# Minibinder variants against a bacterial pyridoxamine 5'-phosphate oxidase family protein

Target sequence: MNEERSSNSSGELRKTKRSQVRHVRERASYQREDAYQLIDDLKLGHIGFVIEGLPCVIPMTLWRIEDHLYFHCLNKSRLQRHLEAGNEVCISFAESTEWVLAKSAYQHSVNYRSAVLYCAGQRITDVEEFDQAFASIIEELEEGRWEKVRPPNKKERKATALMKLKIDEGSFKQAEGGPDEEAEDMELPVWHGNIPAFPFNQKDNG

Starting binder, 76 residues: MHAYDIILESEGERFYVYALKFPGREILFFVEHAGKERKFRMYTSKPESEVAAVIARKLKRFYGRDFKIISVKRLS

Computed backbone of the complex, before any changes:
Amino acid sequence: MNEERSSNSSGELRKTKRSQVRHVRERASYQREDAYQLIDDLKLGHIGFVIEGLPCVIPMTLWRIEDHLYFHCLNKSRLQRHLEAGNEVCISFAESTEWVLAKSAYQHSVNYRSAVLYCAGQRITDVEEFDQAFASIIEELEEGRWEKVRPPNKKERKATALMKLKIDEGSFKQAEGGPDEEAEDMELPVWHGNIPAFPFNQKDNG
Amino acid sequence: MHAYDIILESEGERFYVYALKFPGREILFFVEHAGKERKFRMYTSKPESEVAAVIARKLKRFYGRDFKIISVKRLS
Repeated sequence: MNEERSSNSSGELRKTKRSQVRHVRERASYQREDAYQLIDDLKLGHIGFVIEGLPCVIPMTLWRIEDHLYFHCLNKSRLQRHLEAGNEVCISFAESTEWVLAKSAYQHSVNYRSAVLYCAGQRITDVEEFDQAFASIIEELEEGRWEKVRPPNKKERKATALMKLKIDEGSFKQAEGGPDEEAEDMELPVWHGNIPAFPFNQKDNG
Repeated sequence: MHAYDIILESEGERFYVYALKFPGREILFFVEHAGKERKFRMYTSKPESEVAAVIARKLKRFYGRDFKIISVKRLS
């Protein structure tokens, strides 16, 4: 008998043959909190799926509520039909955090956070569940806002396919630290260290 | 901008929060718990007097567990 999974952020992502991190295993985490932090920070993910033997990757804003991801799309999209047919998607979240500058060319690197999830899901059809998910999405943008806006009406609910994906199988990976240097290279007078990967939102590289 | 030290408790564990409340709707805060530090940015339409409650609700959404406010101290 399968145990019911916890809905809080303290559990683990399910580690499988396809979800386990094989390269640089010490950077891996299967803690939901690590993946959830990245998901909530970025919201933008990349949804991969196969249609008629061809790979497709679609950037999508994804909203996490407990152990599920939510997104909306136009009704009858290929992605909705793929999921409703019982097929899975692979979702990637990733960001570069720092450029690692070393004294040798080979040791230049990047620090990063990434998560890869394997998900299945369905369209939300219950009106109360639809509105609750919508409220959570609005509250993530600004706490206290849902009570001030007009909630969805019947026409709007019908126009929107709100998809719900379970967060279950996946992994998180993070690189941190300064440059790995050979002892002989430490004599080189070139500076080494980390500089921020310069996201559009930062105003000071300083 | 005003800075706060806030102590929260959830399931018998202490969470130590350093928060910066900016004019307008923005809060930036750092949470230390179990040797880990996490950074959060959020927006709220609630008054600054409710900053600890707002943060507690944000952490409830993140962790999926209830938080109790133990203390709130304005630093600046």

The structures and binding changes here all come from computer predictions of each variant's interface, not from measurements.

## Helix 1, strand 4 and the adjoining loop

The first swap is F62A, in binder helix 1. F62 rests against the target's Y36 and Q37, and its backbone hydrogen bonds to target S9 and R64. In the model, the variant looks like a worse binder than the parent sequence, meaning the best design so far. A62 keeps only the R64 bond, and binder K39 loses its backbone bond to Q37. A methyl group is probably too small to cover the surface under the ring.

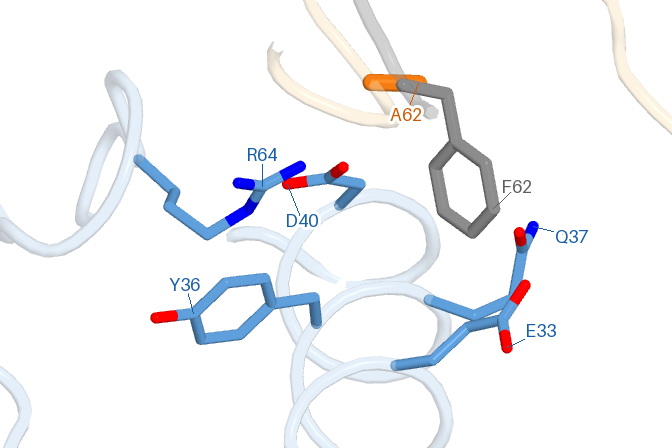
F62A beside target E33, Y36, Q37, D40 and R64, with the old side chain gray, the new one orange and target residues blue. The close-ups each come from a single predicted structure, whose polar contacts are dashed; the discussion ignores those that don't recur across predictions.

T44Y replaces a binder loop threonine that hydrogen bonds to both the backbone and the side chain of target E143. With this swap, the binder is predicted to hold the target more loosely. Y44 only leans on E143, and a new salt bridge from binder R61 to E143 does not compensate. Threonine's short reach likely places its hydroxyl where tyrosine's cannot go.

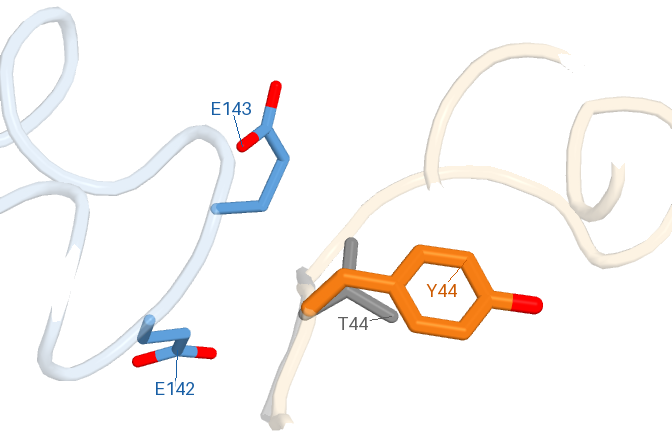
T44Y with target E142 and E143.

K39I falls in binder strand 4, where K39 bonds to target Q37 through its backbone. The predicted interaction suffers. I39 keeps that bond, while binder S45 loses one to target K148. The local contacts do not explain the result, though losing a positive charge near an acidic surface may matter.

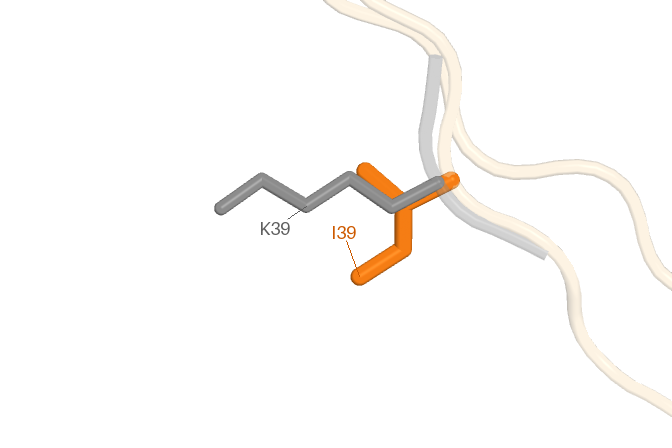
K39I, with no target residue close enough to be drawn.

On the same strand, M42L swaps a methionine lying against target E143. Checked in silico, it looks like a wash, and the parent sequence stays. L42 makes no consistent target contact, so the methionine's contact probably adds little.

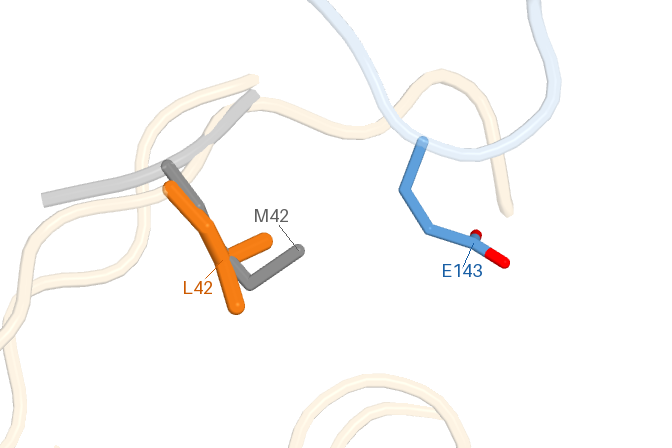
M42L with target E143.

## Around the target's acidic helices

R38Y and R61V come together. Binder R38, in strand 4, lies against target E33 and forms salt bridges with E33 and D34, while R61, in helix 1, pairs with target E140. The binder bearing both is expected to engage the target far less tightly than the parent sequence does. The model cannot place it reliably. Losing positive charge opposite both acidic patches is a plausible cause, but neither swap is isolated.

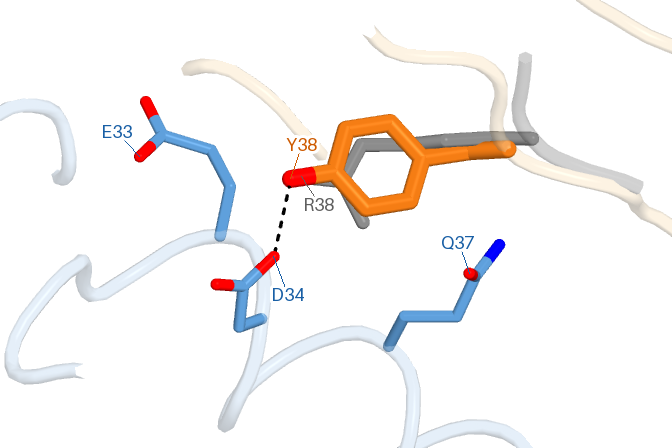
R38Y with target E33, D34 and Q37.

Y63H changes a binder helix residue that lies against target E33 and bonds to S9 through its backbone. Relative to the parent sequence, it seems to leave predicted complex formation unaffected, and it is not kept. H63 hydrogen bonds to E33 and binder R61 gains a bond to the backbone of target S136, but binder R38 loses its E33 salt bridge. These changes may roughly cancel.

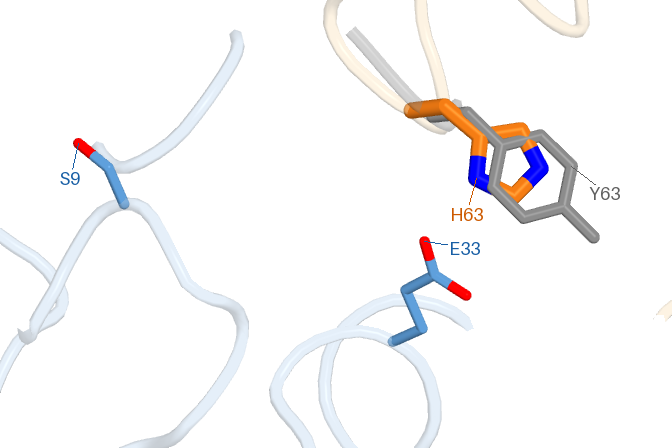
Y63H with target S9 and E33.

The next variant combines Y43W and F62E. Binder Y43 rests on target E142 and shares a backbone hydrogen bond with E143, and F62 covers target Y36 and Q37. Computationally, this looks like a far worse binder than the parent sequence. No dependable bound arrangement emerges. Glutamate at 62 may be repelled by target E33 and D40, though the bulkier W43 could also contribute.

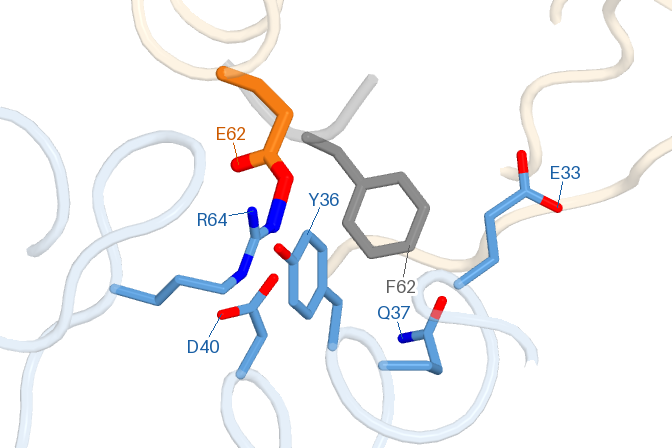
F62E with target E33, Y36, Q37, D40 and R64.

R38N and R57H replace the binder arginines that form salt bridges with target E33 and D34, and with E143, respectively. Once both are in place, the modelled binder holds the target much more loosely. N38 manages a hydrogen bond to E33, and H57 hardly reaches E143. Binder R61 gains contacts with target S136 and E140, but these apparently cannot replace the lost charge pairs.

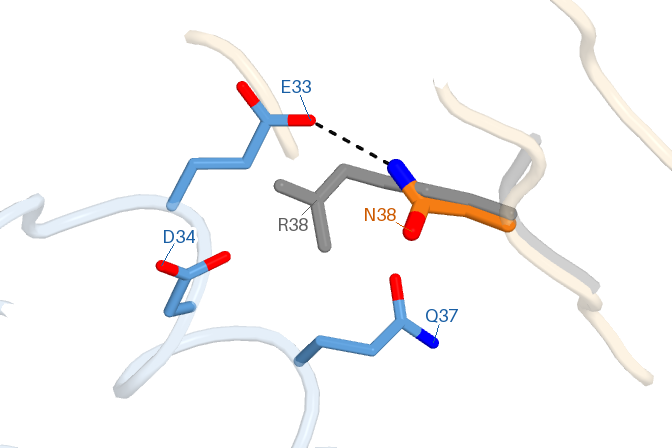
R38N with target E33, D34 and Q37.

## Along the target's E142 loop and neighboring helices

S45L sits in the binder loop after strand 4. S45 shares a backbone bond with target E143 and also hydrogen bonds to K148 and the backbones of E143 and G144. The predicted interaction benefits, and this variant becomes the parent sequence. L45 keeps the backbone pairing and settles against target E142 and R145. Covering the hydrocarbon stems of these charged residues is probably worth more than serine's exposed hydrogen bonds, for which water competes.

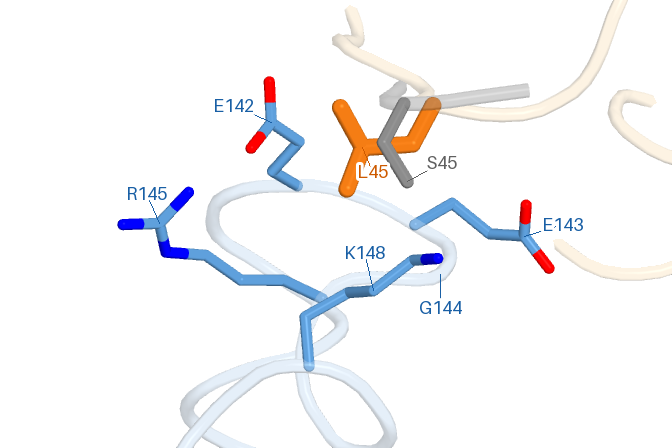
S45L with target E142, E143, G144, R145 and K148.

R57H now joins K58R in binder helix 1, where R57 forms a salt bridge with target E143 and K58 with E140. Checked in silico, the pair looks like a large downgrade. R58 preserves its salt bridge, but H57 offers only a hydrogen bond, and binder T44 loses its bonds to E143. R57H appears in both this variant and an earlier poor one, which suggests, without proving, that E143 needs a long, charged partner.

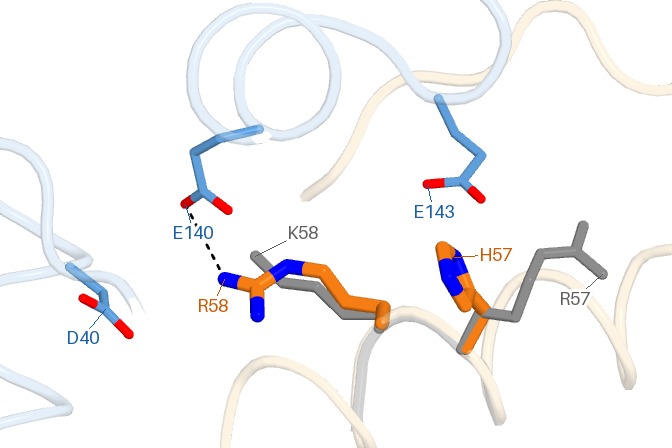
K58R and R57H with target D40, E140 and E143.

F62W enlarges the binder ring that lies on target Y36 and Q37, at a position whose backbone bonds to R64. The binder bearing it is predicted to engage the target less tightly than the parent sequence does. W62 keeps those contacts, reaches target E33 and hydrogen bonds to D40, so the contacts do not explain the decline. Since alanine also fares worse, the site may suit phenylalanine's size and shape.

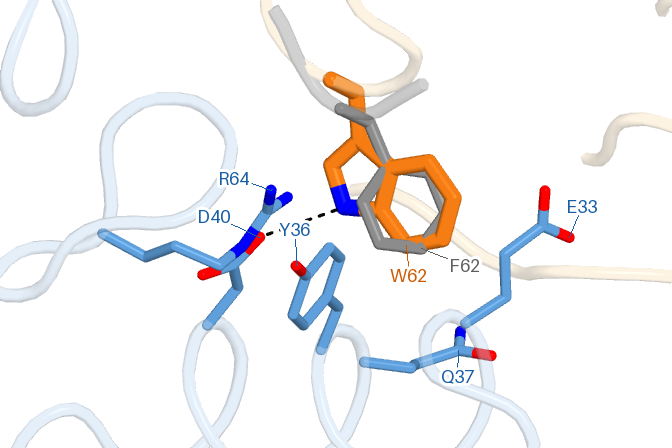
F62W with target E33, Y36, Q37, D40 and R64.

R38E is paired with R61Q. Binder R38 holds target E33 and D34 and bonds to the E33 backbone, whereas R61 now only grazes target R64, E139, E140 and E143. Relative to the parent sequence, the pair seems to strongly disfavor complex formation in the model. The binder's position becomes uncertain. Placing glutamate opposite acidic residues is the likelier cause, although R61Q also removes a positive charge.

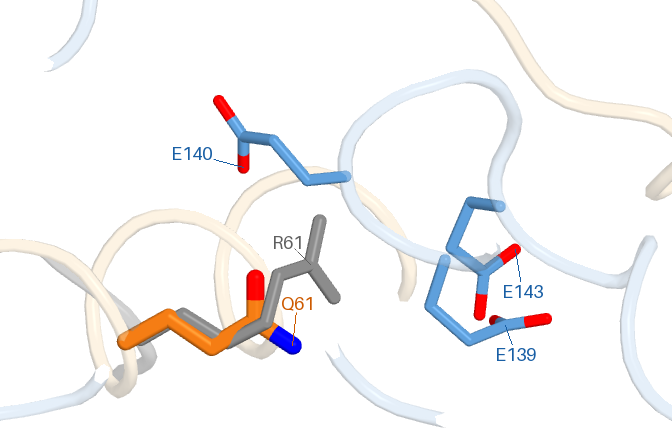
R61Q, with the variant laid onto the earlier design's pose, beside target E139, E140 and E143.

R25H and R61M follow. Binder loop residue R25 lies along target E142 and forms a salt bridge with it, close to the like charge of target R145; R61 makes only glancing contacts. This variant looks like a far worse predicted binder than the parent sequence. H25 still touches and hydrogen bonds to E142, M61 just brushes target R64, and binder M42 leaves E143. Reduced attraction to the acidic surface could explain the drop, with either swap responsible.

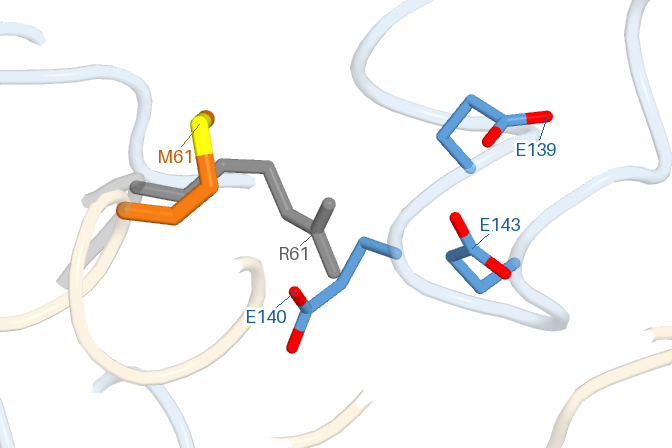
R61M with target E139, E140 and E143.

## Helix 1 and the strand 4 edge

V54I and Y63N both lie in binder helix 1. V54 scarcely meets target E143, and Y63 rests against E33. With both swaps, the binder is predicted to hold the target more tightly, and they carry forward into the parent sequence. I54 and N63 make much the same contacts as their predecessors, while binder M42 loses contact with E143 and T44 loses its bond to the E143 backbone. The contacts offer no clear reason for the gain, and neither swap can take sole credit.

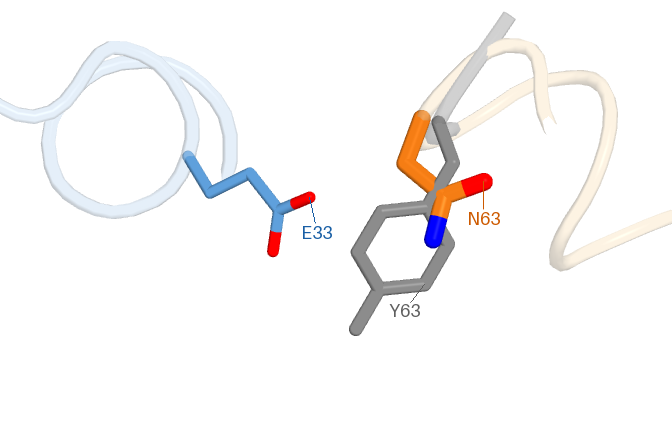
Y63N with target E33.

E11R comes with L45S. Binder loop residue E11 has no lasting target contact, and L45 covers target E142 and R145. The predicted interaction suffers. R11 makes no lasting contact either, and S45 bonds to the E143 backbone but gives up leucine's packing. This fits the earlier gain from S45L, though E11R may play a part.

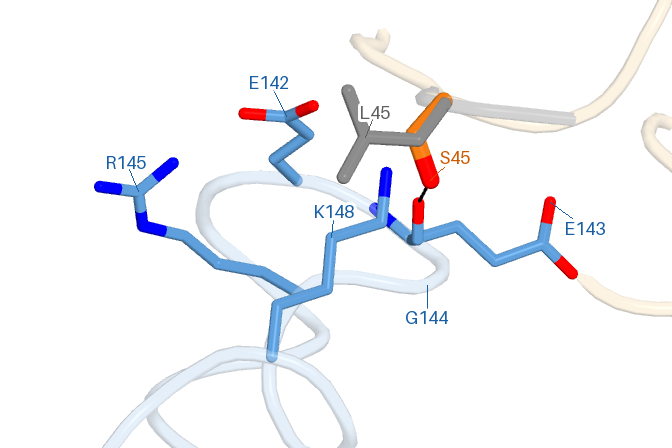
L45S with target E142, E143, G144, R145 and K148.

F40T alters a binder strand 4 residue that only skims target Q37. Checked in silico, it looks like a major downgrade. T40 also just skims Q37, but binder R61 loses the E140 salt bridge it makes in the current parent sequence. The effect is probably indirect: F40 may support the fold that positions helix 1 against the strand.

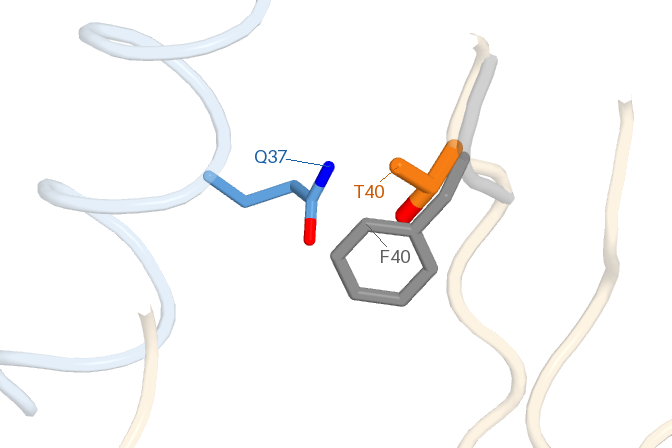
F40T with target Q37.

M42I accompanies F62Q. Binder M42 now has little contact with target E143, while F62 lies across target E33, Y36 and Q37 and bonds to R64 through its backbone. The binder bearing both is expected to engage the target much less tightly than the parent sequence does. The model finds no trustworthy placement. Losing the ring is the likelier cause, since single swaps at 62 hurt and M42L is neutral, but isoleucine is not tested alone.

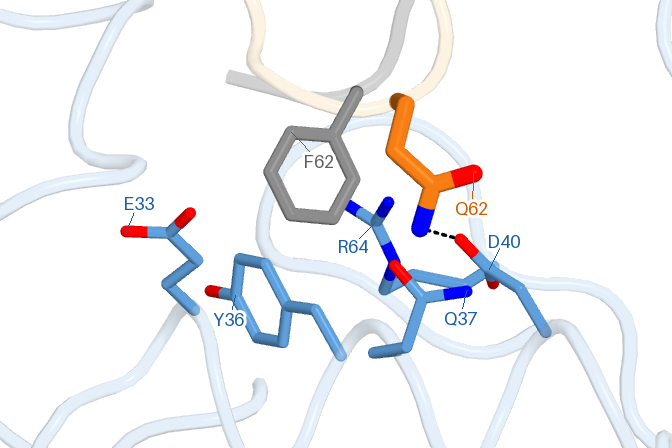
F62Q with target E33, Y36, Q37, D40 and R64.

R25W and R38Q replace the binder arginine paired with target E142 and the one that contacts E33, D34 and Q37. Relative to the parent sequence, they seem to sharply disfavor predicted complex formation. The bound arrangement is again unresolved. Neither new side chain can form a salt bridge, which plausibly loosens both ends of the interface.

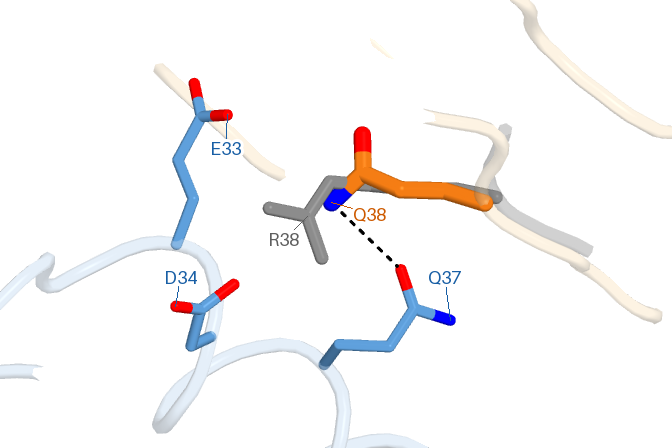
R38Q with target E33, D34 and Q37.

## The interface as a whole

The best design carries S45L, V54I and Y63N. Its interface is confidently modelled, and it is predicted to bind better than the starting binder.

Final binder: MHAYDIILESEGERFYVYALKFPGREILFFVEHAGKERKFRMYTLKPESEVAAIIARKLKRFNGRDFKIISVKRLS

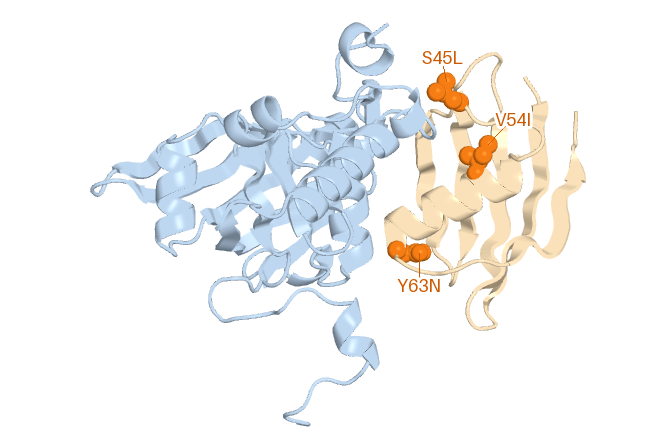
The whole final complex, with the target pale blue, the binder pale orange and side chains that differ from the start as orange spheres.

The predictions favor long, positive side chains across this acidic surface. Binder R38 and K36 meet the target's E33 and D34 patch, R25 meets E142, R57 meets E143, K58 and R61 meet E140, and K46 meets E147. Every variant that removes an arginine fares much worse, though each carries a second swap, so individual contributions remain uncertain.

Around target E143, the predictions favor backbone pairing from binder positions 43 and 45, threonine's small hydroxyl side chain at 44, and leucine at 45 to cover E142 and R145. Phenylalanine is preferred at binder 62, over target Y36 and Q37, and at 40, where it probably supports the fold. Lysine does better than isoleucine at 39. Positions 42 and 63 tolerate some change, with N63 favored in combination with I54.

The changes to avoid, by these predictions, are stripping positive charge, putting acids opposite the target's acids, adding a bulky ring at 44, shrinking F40, and making F62 either smaller or larger.